Substitutions in an antibody against a tRNA pseudouridine synthase

The target was a tRNA pseudouridine synthase from Flavobacteriaceae, possibly a single domain of it: MACPEEVDLNHRLKTNKLRYFIELSYNGKNYHGWQIQPNAISIQEVLEQVLTTLLRTRIGVVGAGRTDAGVHATQIFAHFDSENSLDEKEFVYKLNSILPKTIVVANVSSV

The starting antibody Fv, with heavy and light chains each numbered sequentially, was: VH: QVQLVQSGAEVKKPGASVKVSCKASGYTFTDSGMSWVRQAPGQGLEWMGVIDTEGDTDYAQKLQGRVTMTTDTSTSTAYMELRSLRSDDTAVYYCARSDLVGMTVWGQGTTVTVSS VL: DIQMTQSPSSLSASVGDRVTITCRASEDIDRRLSWYQQKPGKAPKLLIYAAIVLYTGVPSRFSGSGSGTDFTLTISSLQPEDFATYYCQQDDDSPTFGQGTKLEIK

Predicted starting complex, target first:
């Protein structure tokens, strides 16, 4: 547990941006039988564009790392800051309704 | 800068074949698929097909059996061959890099005229 | 194939006008719709993908809306450089384009 001053600072910082961790995977193969190998910069650009659209303000995304989640799939972790708290499960639904079908968001969580 | 440069205009007779090239530069050729789109004079855009980074293809049903798309990774060049040409194949043929979000970079187009 | 029907087929408008172009899909395509702009003698350019997401470098006067079968491209304040033909394109199945909407500026 944080010390009392850190807890008080956290309450004052509720008016600041909240940091969210986003976990996603992509598989380059889609409905049309083709495979696209996006690099991390391309995925970051798409995430920033989608987040900016959904949150109606410019959102920067910082990539953390990438893992091999299985055959034909890559797992990617990133984070972003939001001015408002998010309903995490609803936001996952919103992201998945807009992102290319090759990208699936598994989780969005506050940290 | 990302660029797709296509081969020059072609004039063909009905029954012939045409092979259009599309040379990519400014990006890693194997990172993106390549789509082909054509446009008849005064008409709209028609998607022809795509070749992915592993060489797998998906063609428009209308063109199945007449079109072949290939790539040469050593020259960063994509090819589209259309066989058994008809007068209604007269069009401008475009290559376009297929990214996660769509066809983001386009070639300048290649005019193919099939005189009947 | 999924058929895409645009309307109107052409329109004229003045600089500063708000312009709306519609696109209807023959079946539910969720938000798998893109908008392209093509100027005479030039290749098309991607404007909007996923029905609502603005592509890099596209002016904010362009916006998209819709899901399912009915979609709209809006230009909030028409500029002289917006003279072009606009195409919608679905990629839920084998890609198909709408017939195009020619926008003329007076």
């Amino acid at each position: 547990m944080a010390c009392p001053e850190e807890v008080d600072l956290n309450h004052r910082l509720k008016t600041n941006k909240l940091r969210y961790f986003i976990e996603l995977s992509y598989n380059g193969k889609n409905y049309h039988g083709w495979q696209i190998q996006p690099n991390a910069i391309s995925i970051q650009e798409v995430l920033e564009q989608v987040l900016t659209t959904l949150l109606r303000t410019r959102i920067g995304v910082v990539g953390a790392g990438r893992t091999d989640a299985g055959v034909h799939a890559t797992q990617i972790f990133a984070h972003f800051d939001s001015e408002n708290s998010l309903d995490e499960k609803e936001f996952v639904y919103k992201l998945n309704s807009i992102l290319p079908k090759t990208i699936v968001v598994a989780n969005v969580s506050s940290v | 800068q990302v660029q797709l440069v296509q081969s020059g205009a072609e004039v063909k007779k009905p029954g012939a074949s045409v092979k259009v090239s599309c040379k990519a530069s400014g990006y890693t050729f194997t990172d993106s698929g390549m789509s082909w789109v054509r446009q008849a004079p005064g008409q709209g855009l028609e998607w022809m097909g795509v070749i992915d980074t592993e060489g797998d293809t998906d063609y428009a049903q209308k063109l199945q059996g007449r079109v072949t798309m290939t790539t040469d990774t050593s020259t960063s060049t994509a090819y589209m061959e259309l066989r058994s040409l008809r007068s209604d194949d007269t069009a401008v043929y475009y290559c376009a890099r297929s990214d996660l979000v769509g066809m983001t970079v386009w070639g300048q187009g290649t005019t193919v005229t099939v005189s009947s | 194939d999924i058929q895409m029907t645009q309307s109107p087929s052409s329109l004229s408008a003045s600089v500063g006008d708000r312009v709306t172009i519609t696109c209807r899909a023959s079946e539910d395509i969720d938000r798998r719709l893109s908008w392209y702009q093509q100027k005479p003698g030039k290749a098309p350019k991607l404007l909007i993908y996923a029905a609502i997401v603005l592509y890099t470098g596209v002016p904010s006067r362009f916006s998209g809306s819709g899901s399912g079968t009915d979609f709209t491209l809006t230009i909030s304040s028409l500029q002289p450089e917006d003279f072009a033909t606009y195409y919608c394109q679905q990629d839920d199945d084998s890609p198909t384009f709408g017939q195009g909407t020619k926008l003329e500026i007076k």

All structures and binding effects here were computed rather than measured, and they may be mistaken.

The first mutant, light Y49V, was predicted to weaken binding greatly. In the starting design, our initial template, this framework tyrosine lay against Q49 on a target helix and hydrogen-bonded to it. Valine is much shorter and has no hydroxyl, so it presumably could do neither job. The mutant had no reliable docked structure, and the template stayed as it was.

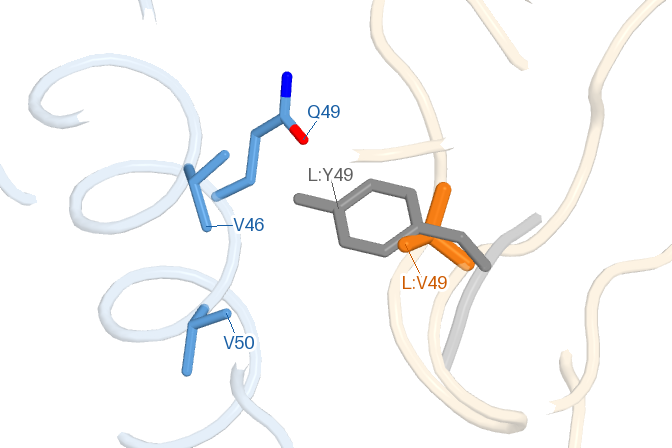
Light Y49V is shown near target V46, Q49 and V50, with the old side chain gray, the new one orange and the target's residues blue. In every panel, a dashed line is a polar contact in that particular model; the text counts only contacts that most of the models share.

Light R32F, in CDR-L1, was computed to be unfavorable. The arginine had rested against target K101, putting two positive charges close together. Phenylalanine removed that repulsion on paper, but the calculation could not place the mutant with any certainty. Arginine may have offered flexibility or polar interactions that outweighed the awkward charge.

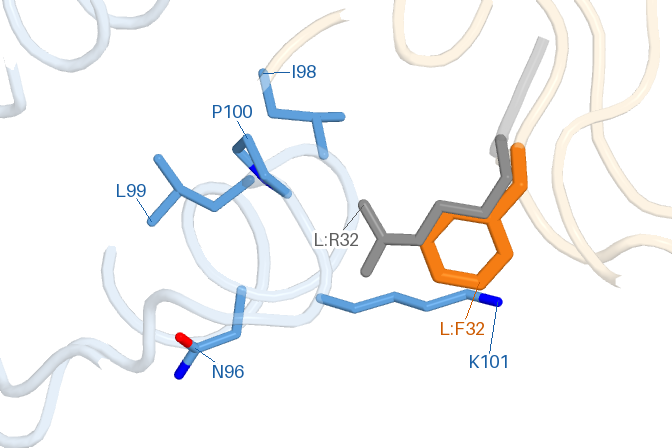
Light R32F is shown with target N96, I98, L99, P100 and K101.

With light A50M, in CDR-L2, the modelled interaction got weaker. The alanine's methyl group had sat against target I98. Methionine is also hydrophobic but far longer, and there may have been no room for it, although without a dependable model of the complex that remained an inference.

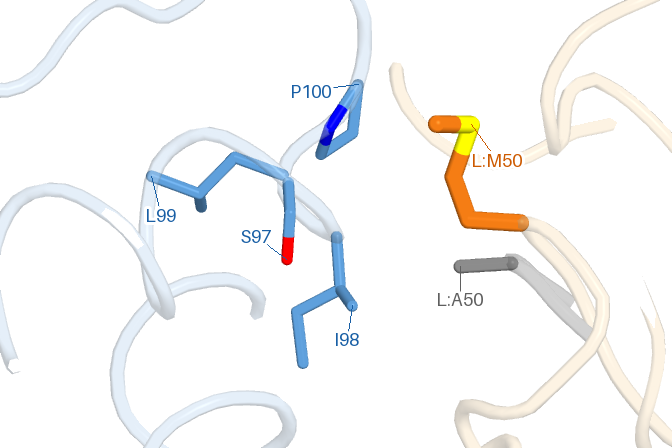
Light A50M is shown beside target S97, I98, L99 and P100.

Heavy L100I, in CDR-H3, left predicted binding about the same. Leucine had touched target S42, I43 and V46, whereas isoleucine touched I36 and V46, and light Y49 stopped packing against target Q49. This largely hydrophobic patch seemed to accept either shape. We kept the leucine.

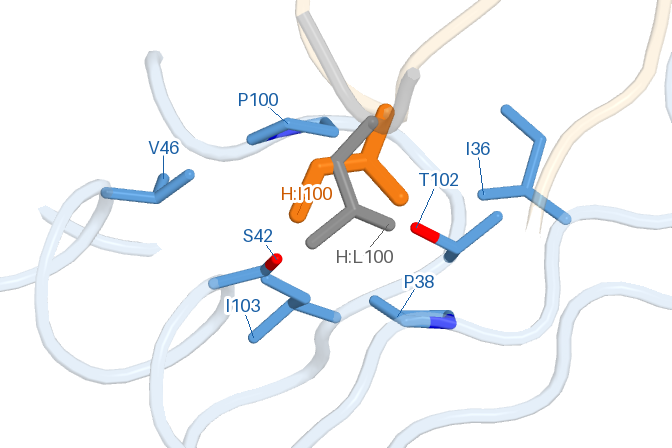
Heavy L100I is shown among target I36, P38, S42, V46, P100, T102 and I103.

The double mutant heavy L100Y with light V53Y was strongly disfavored by the calculation. Heavy L100 had lain on target S42, I43 and V46, and light V53, in CDR-L2, on target Q49 and V50. Large, rigid rings may have crowded these sites, but no trustworthy complex emerged, and the blame could not be assigned to either substitution alone.

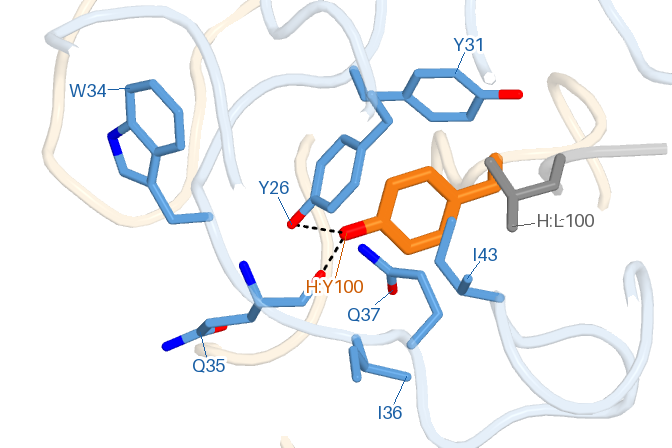
Heavy L100Y is shown with target Y26, Y31, W34, Q35, I36, Q37 and I43.

For light Y49K combined with light Y55W, predicted binding was much weaker. Light Y49 had supplied its ring and hydrogen bond to target Q49, while light Y55, in CDR-L2, had only grazed that glutamine. The mutant's placement was too uncertain to read new contacts. Losing Y49 was a plausible cause, given the valine result, but the bulkier tryptophan could also have contributed.

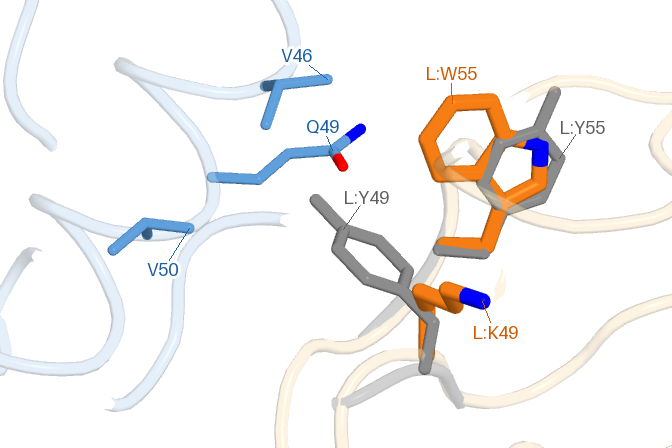
Light Y49K and Y55W are laid onto the earlier design's pose, near target V46, Q49 and V50.

Light R31G, in CDR-L1, was predicted to strengthen binding. Arginine had hydrogen-bonded to target S97; glycine made a backbone-to-backbone hydrogen bond with the same residue, and the antibody shifted on the target. Light D30 now leaned on S97, heavy D52 and D56 in CDR-H2 formed salt bridges with target K29, and light R32 was no longer close to the charge of target K101. In exchange, heavy V50 left target W34 and heavy L100 left target S42. The benefit probably came from this overall repositioning. This mutant became the template.

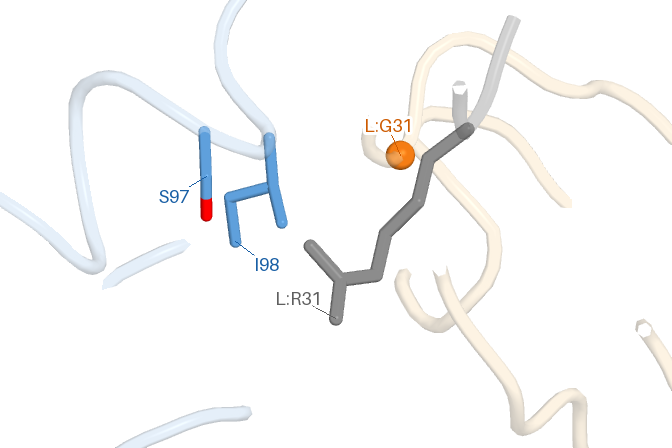
Light R31G is shown next to target S97 and I98.

Heavy S98N, in CDR-H3, was computed to be roughly neutral. Serine had only brushed target N30, and asparagine found no consistent partner. With little to lose or gain there, the template was unchanged.

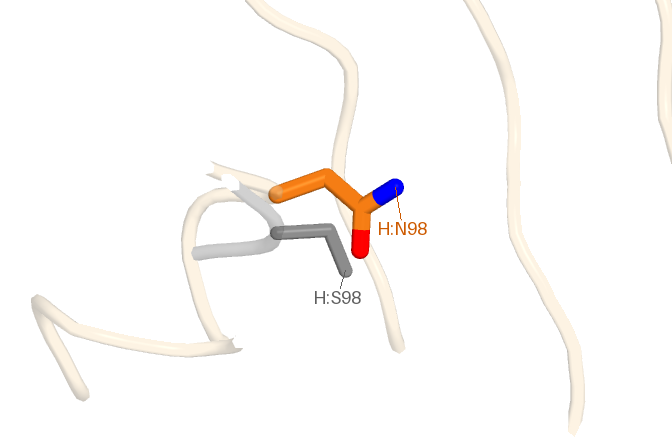
Heavy S98N is shown with no target residue near enough to be drawn.

The pair heavy E54D and light G31Y was favored by the calculation. In CDR-H2, the glutamate had touched and hydrogen-bonded to target H72; the shorter aspartate instead joined heavy D52 and D56 in pairing with target K29. On the light chain, tyrosine replaced glycine's backbone bond with a hydrogen bond to target K94 and packing against S97 and I98, while light D30 lost its packing on S97. Both substitutions made chemical sense, but their shares of the gain were not separated. Both were carried into the new template.

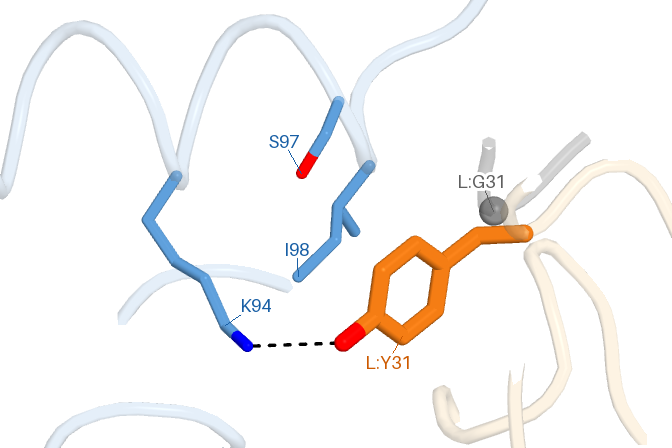
Light G31Y is shown with target K94, S97 and I98.

When light Y31L was tried on that template, the modelled interaction got much weaker. Leucine still lay against target S97 and I98, but it could not hydrogen-bond to K94. Hydrophobic contact alone apparently did not replace a flat ring with a hydroxyl at its tip, so the tyrosine stayed.

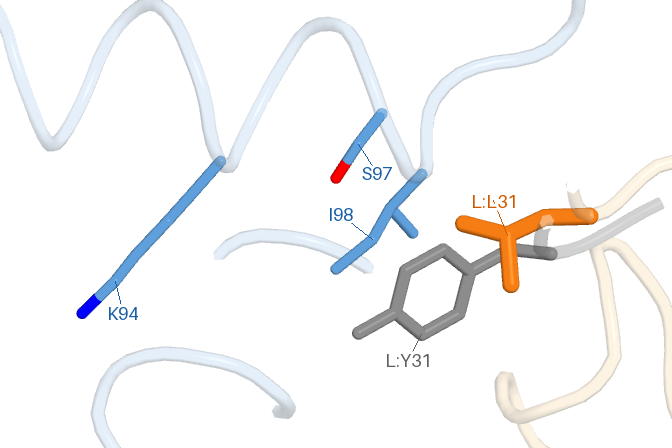
Light Y31L is shown against target K94, S97 and I98.

Light V53L made little difference to predicted binding. Valine had touched target Q49 and V50, and leucine touched Q49 and T53. The backbone of light L54 gained a hydrogen bond to target Q49, but light T56 lost its own, heavy V101 came off target V46, and light A50 came off target I98. The gains and losses seemed to cancel, and we kept the valine.

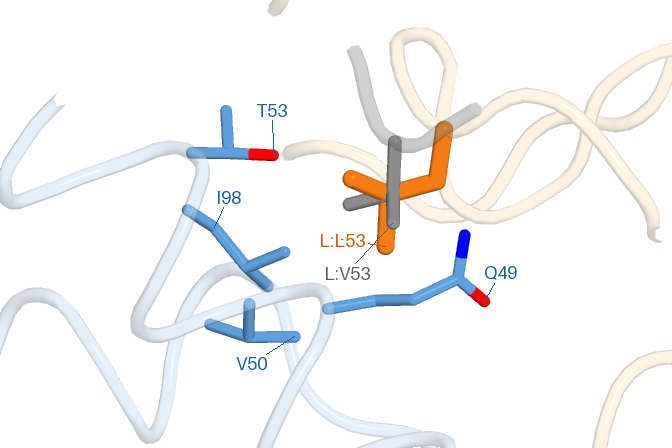
Light V53L is shown with target Q49, V50, T53 and I98.

Heavy R97Y together with light R32F was computed to be highly unfavorable. Heavy R97, in CDR-H3, had just skimmed target N39 and A40, and tyrosine made no lasting contact. Light R32 had been hydrogen-bonding to the backbone of target L99 while lying against K101, again near its like charge. Phenylalanine cannot make that bond, and it ended up on target R56 as the antibody shifted; light Y31 also lost its bond to target K94. This agreed with the earlier R32F result, though the heavy substitution may have added to the damage.

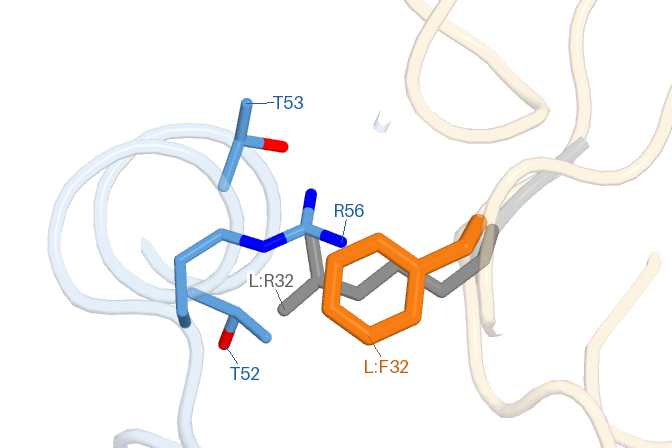
Light R32F is shown near target T52, T53 and R56, with the old binder laid onto the new pose.

Light Y49L was predicted to weaken binding. Where tyrosine had both packed against and hydrogen-bonded to target Q49, leucine scarcely reached it. Every mutant lacking this tyrosine had fared poorly, suggesting that the glutamine was best met by a ring carrying a polar group. The template was retained.

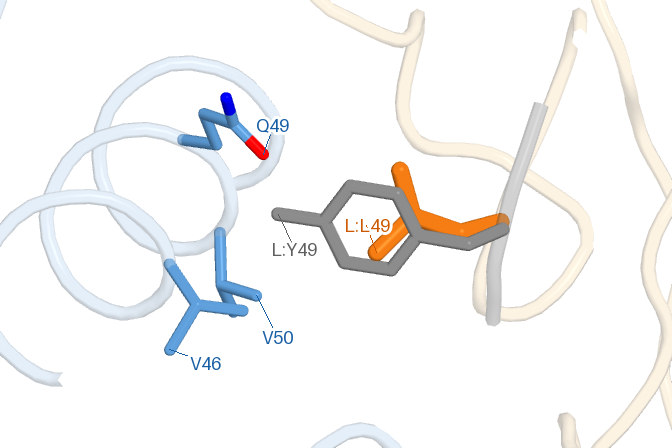
Light Y49L is shown beside target V46, Q49 and V50.

The calculation disfavored light Y31S. Serine kept contact with target I98 but lost the packing on S97 and the hydrogen bond to K94, and light R32 lost its bond to the backbone of target L99. Serine has a hydroxyl, but presumably on too short a side chain to reach the lysine. The contacts did not explain why leucine, which preserved more packing, had suffered more. Light Y31 remained in place.

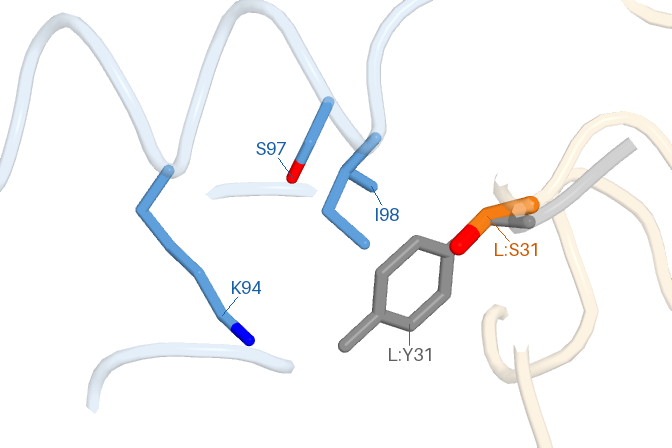
Light Y31S is shown with target K94, S97 and I98.

With heavy D31Y, in CDR-H1, predicted binding was stronger. Aspartate had made only glancing contact with target Q37, P38 and N39. Tyrosine packed against target H32 and hydrogen-bonded to it, and across the interface light Y55 settled onto target I41. An aromatic ring with a hydroxyl suits histidine, which is both flat and polar, and this probably turned an underused position into a productive one. The mutant became the template.

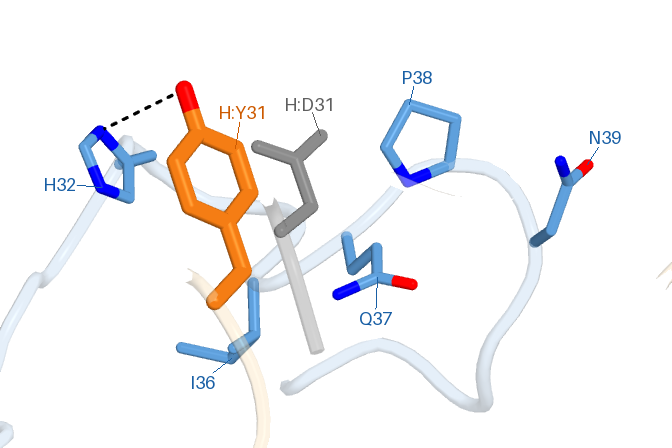
Heavy D31Y is shown with target H32, I36, Q37, P38 and N39.

Reversing a CDR-L1 charge with light D30K had essentially no effect on the modelled interaction. Aspartate had been at the fringe of target S97, and lysine held no stable contact. Heavy D54 lost its packing against target K29, at no evident cost. The substitution was not adopted.

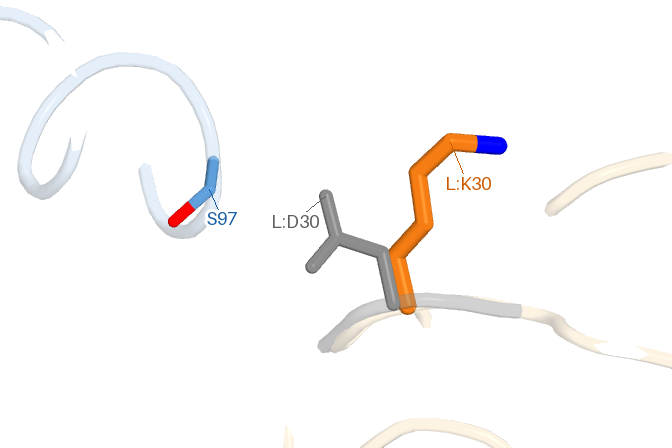
Light D30K is shown near target S97.

For heavy L100M, predicted binding was about unchanged. In this template, leucine touched target Y26, I36, I43 and V46. The more flexible methionine kept I43 and V46 and traded the others for target Y31, S42, P100 and I103. As with isoleucine, a different aliphatic shape was accommodated, but touching more residues brought no clear advantage, and leucine stayed.

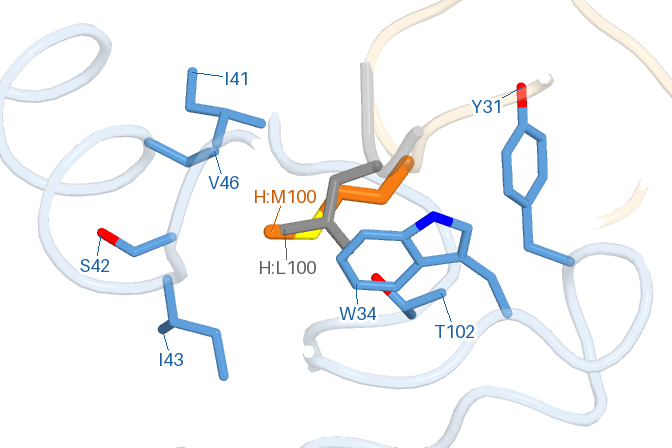
Heavy L100M is shown among target Y31, W34, I41, S42, I43, V46 and T102.

The best design overall was therefore the template carrying heavy D31Y, heavy E54D and light R31Y, the last reached by way of glycine. Its predicted binding was much stronger than that of the starting antibody, and its interface was modelled with confidence.

Its sequence was: VH: QVQLVQSGAEVKKPGASVKVSCKASGYTFTYSGMSWVRQAPGQGLEWMGVIDTDGDTDYAQKLQGRVTMTTDTSTSTAYMELRSLRSDDTAVYYCARSDLVGMTVWGQGTTVTVSS VL: DIQMTQSPSSLSASVGDRVTITCRASEDIDYRLSWYQQKPGKAPKLLIYAAIVLYTGVPSRFSGSGSGTDFTLTISSLQPEDFATYYCQQDDDSPTFGQGTKLEIK

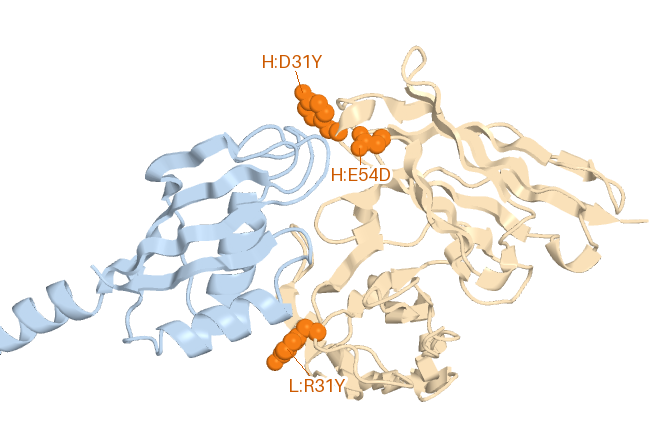
The whole final complex is shown with the target pale blue, the binder pale orange and the side chains that differ from the start as orange spheres.

So what did this target want? The predictions favored tyrosines where a ring and a hydroxyl could both be used: light Y31 against target K94, S97 and I98, light Y49 at target Q49, and heavy Y31 at target H32. They favored keeping arginine at light 32, bonded to the backbone of target L99, despite the neighboring K101, which light D92 met with a salt bridge. The best model also surrounded target K29 with aspartates at heavy 52, 54 and 56, and hydrogen-bonded CDR-H1 to target Q37 and N39, although these contacts were not tested individually.

On the hydrophobic surfaces, the calculations preferred modest side chains: leucine, isoleucine or methionine at heavy 100 by target V46, valine or leucine at light 53, and alanine at light 50 against target I98. Heavy 98 and light 30 were indifferent to the changes tried. The predictions argued against giving up the tyrosines at light 31 and 49, placing phenylalanine at light 32 or methionine at light 50, and putting tyrosines at heavy 100 and light 53 together.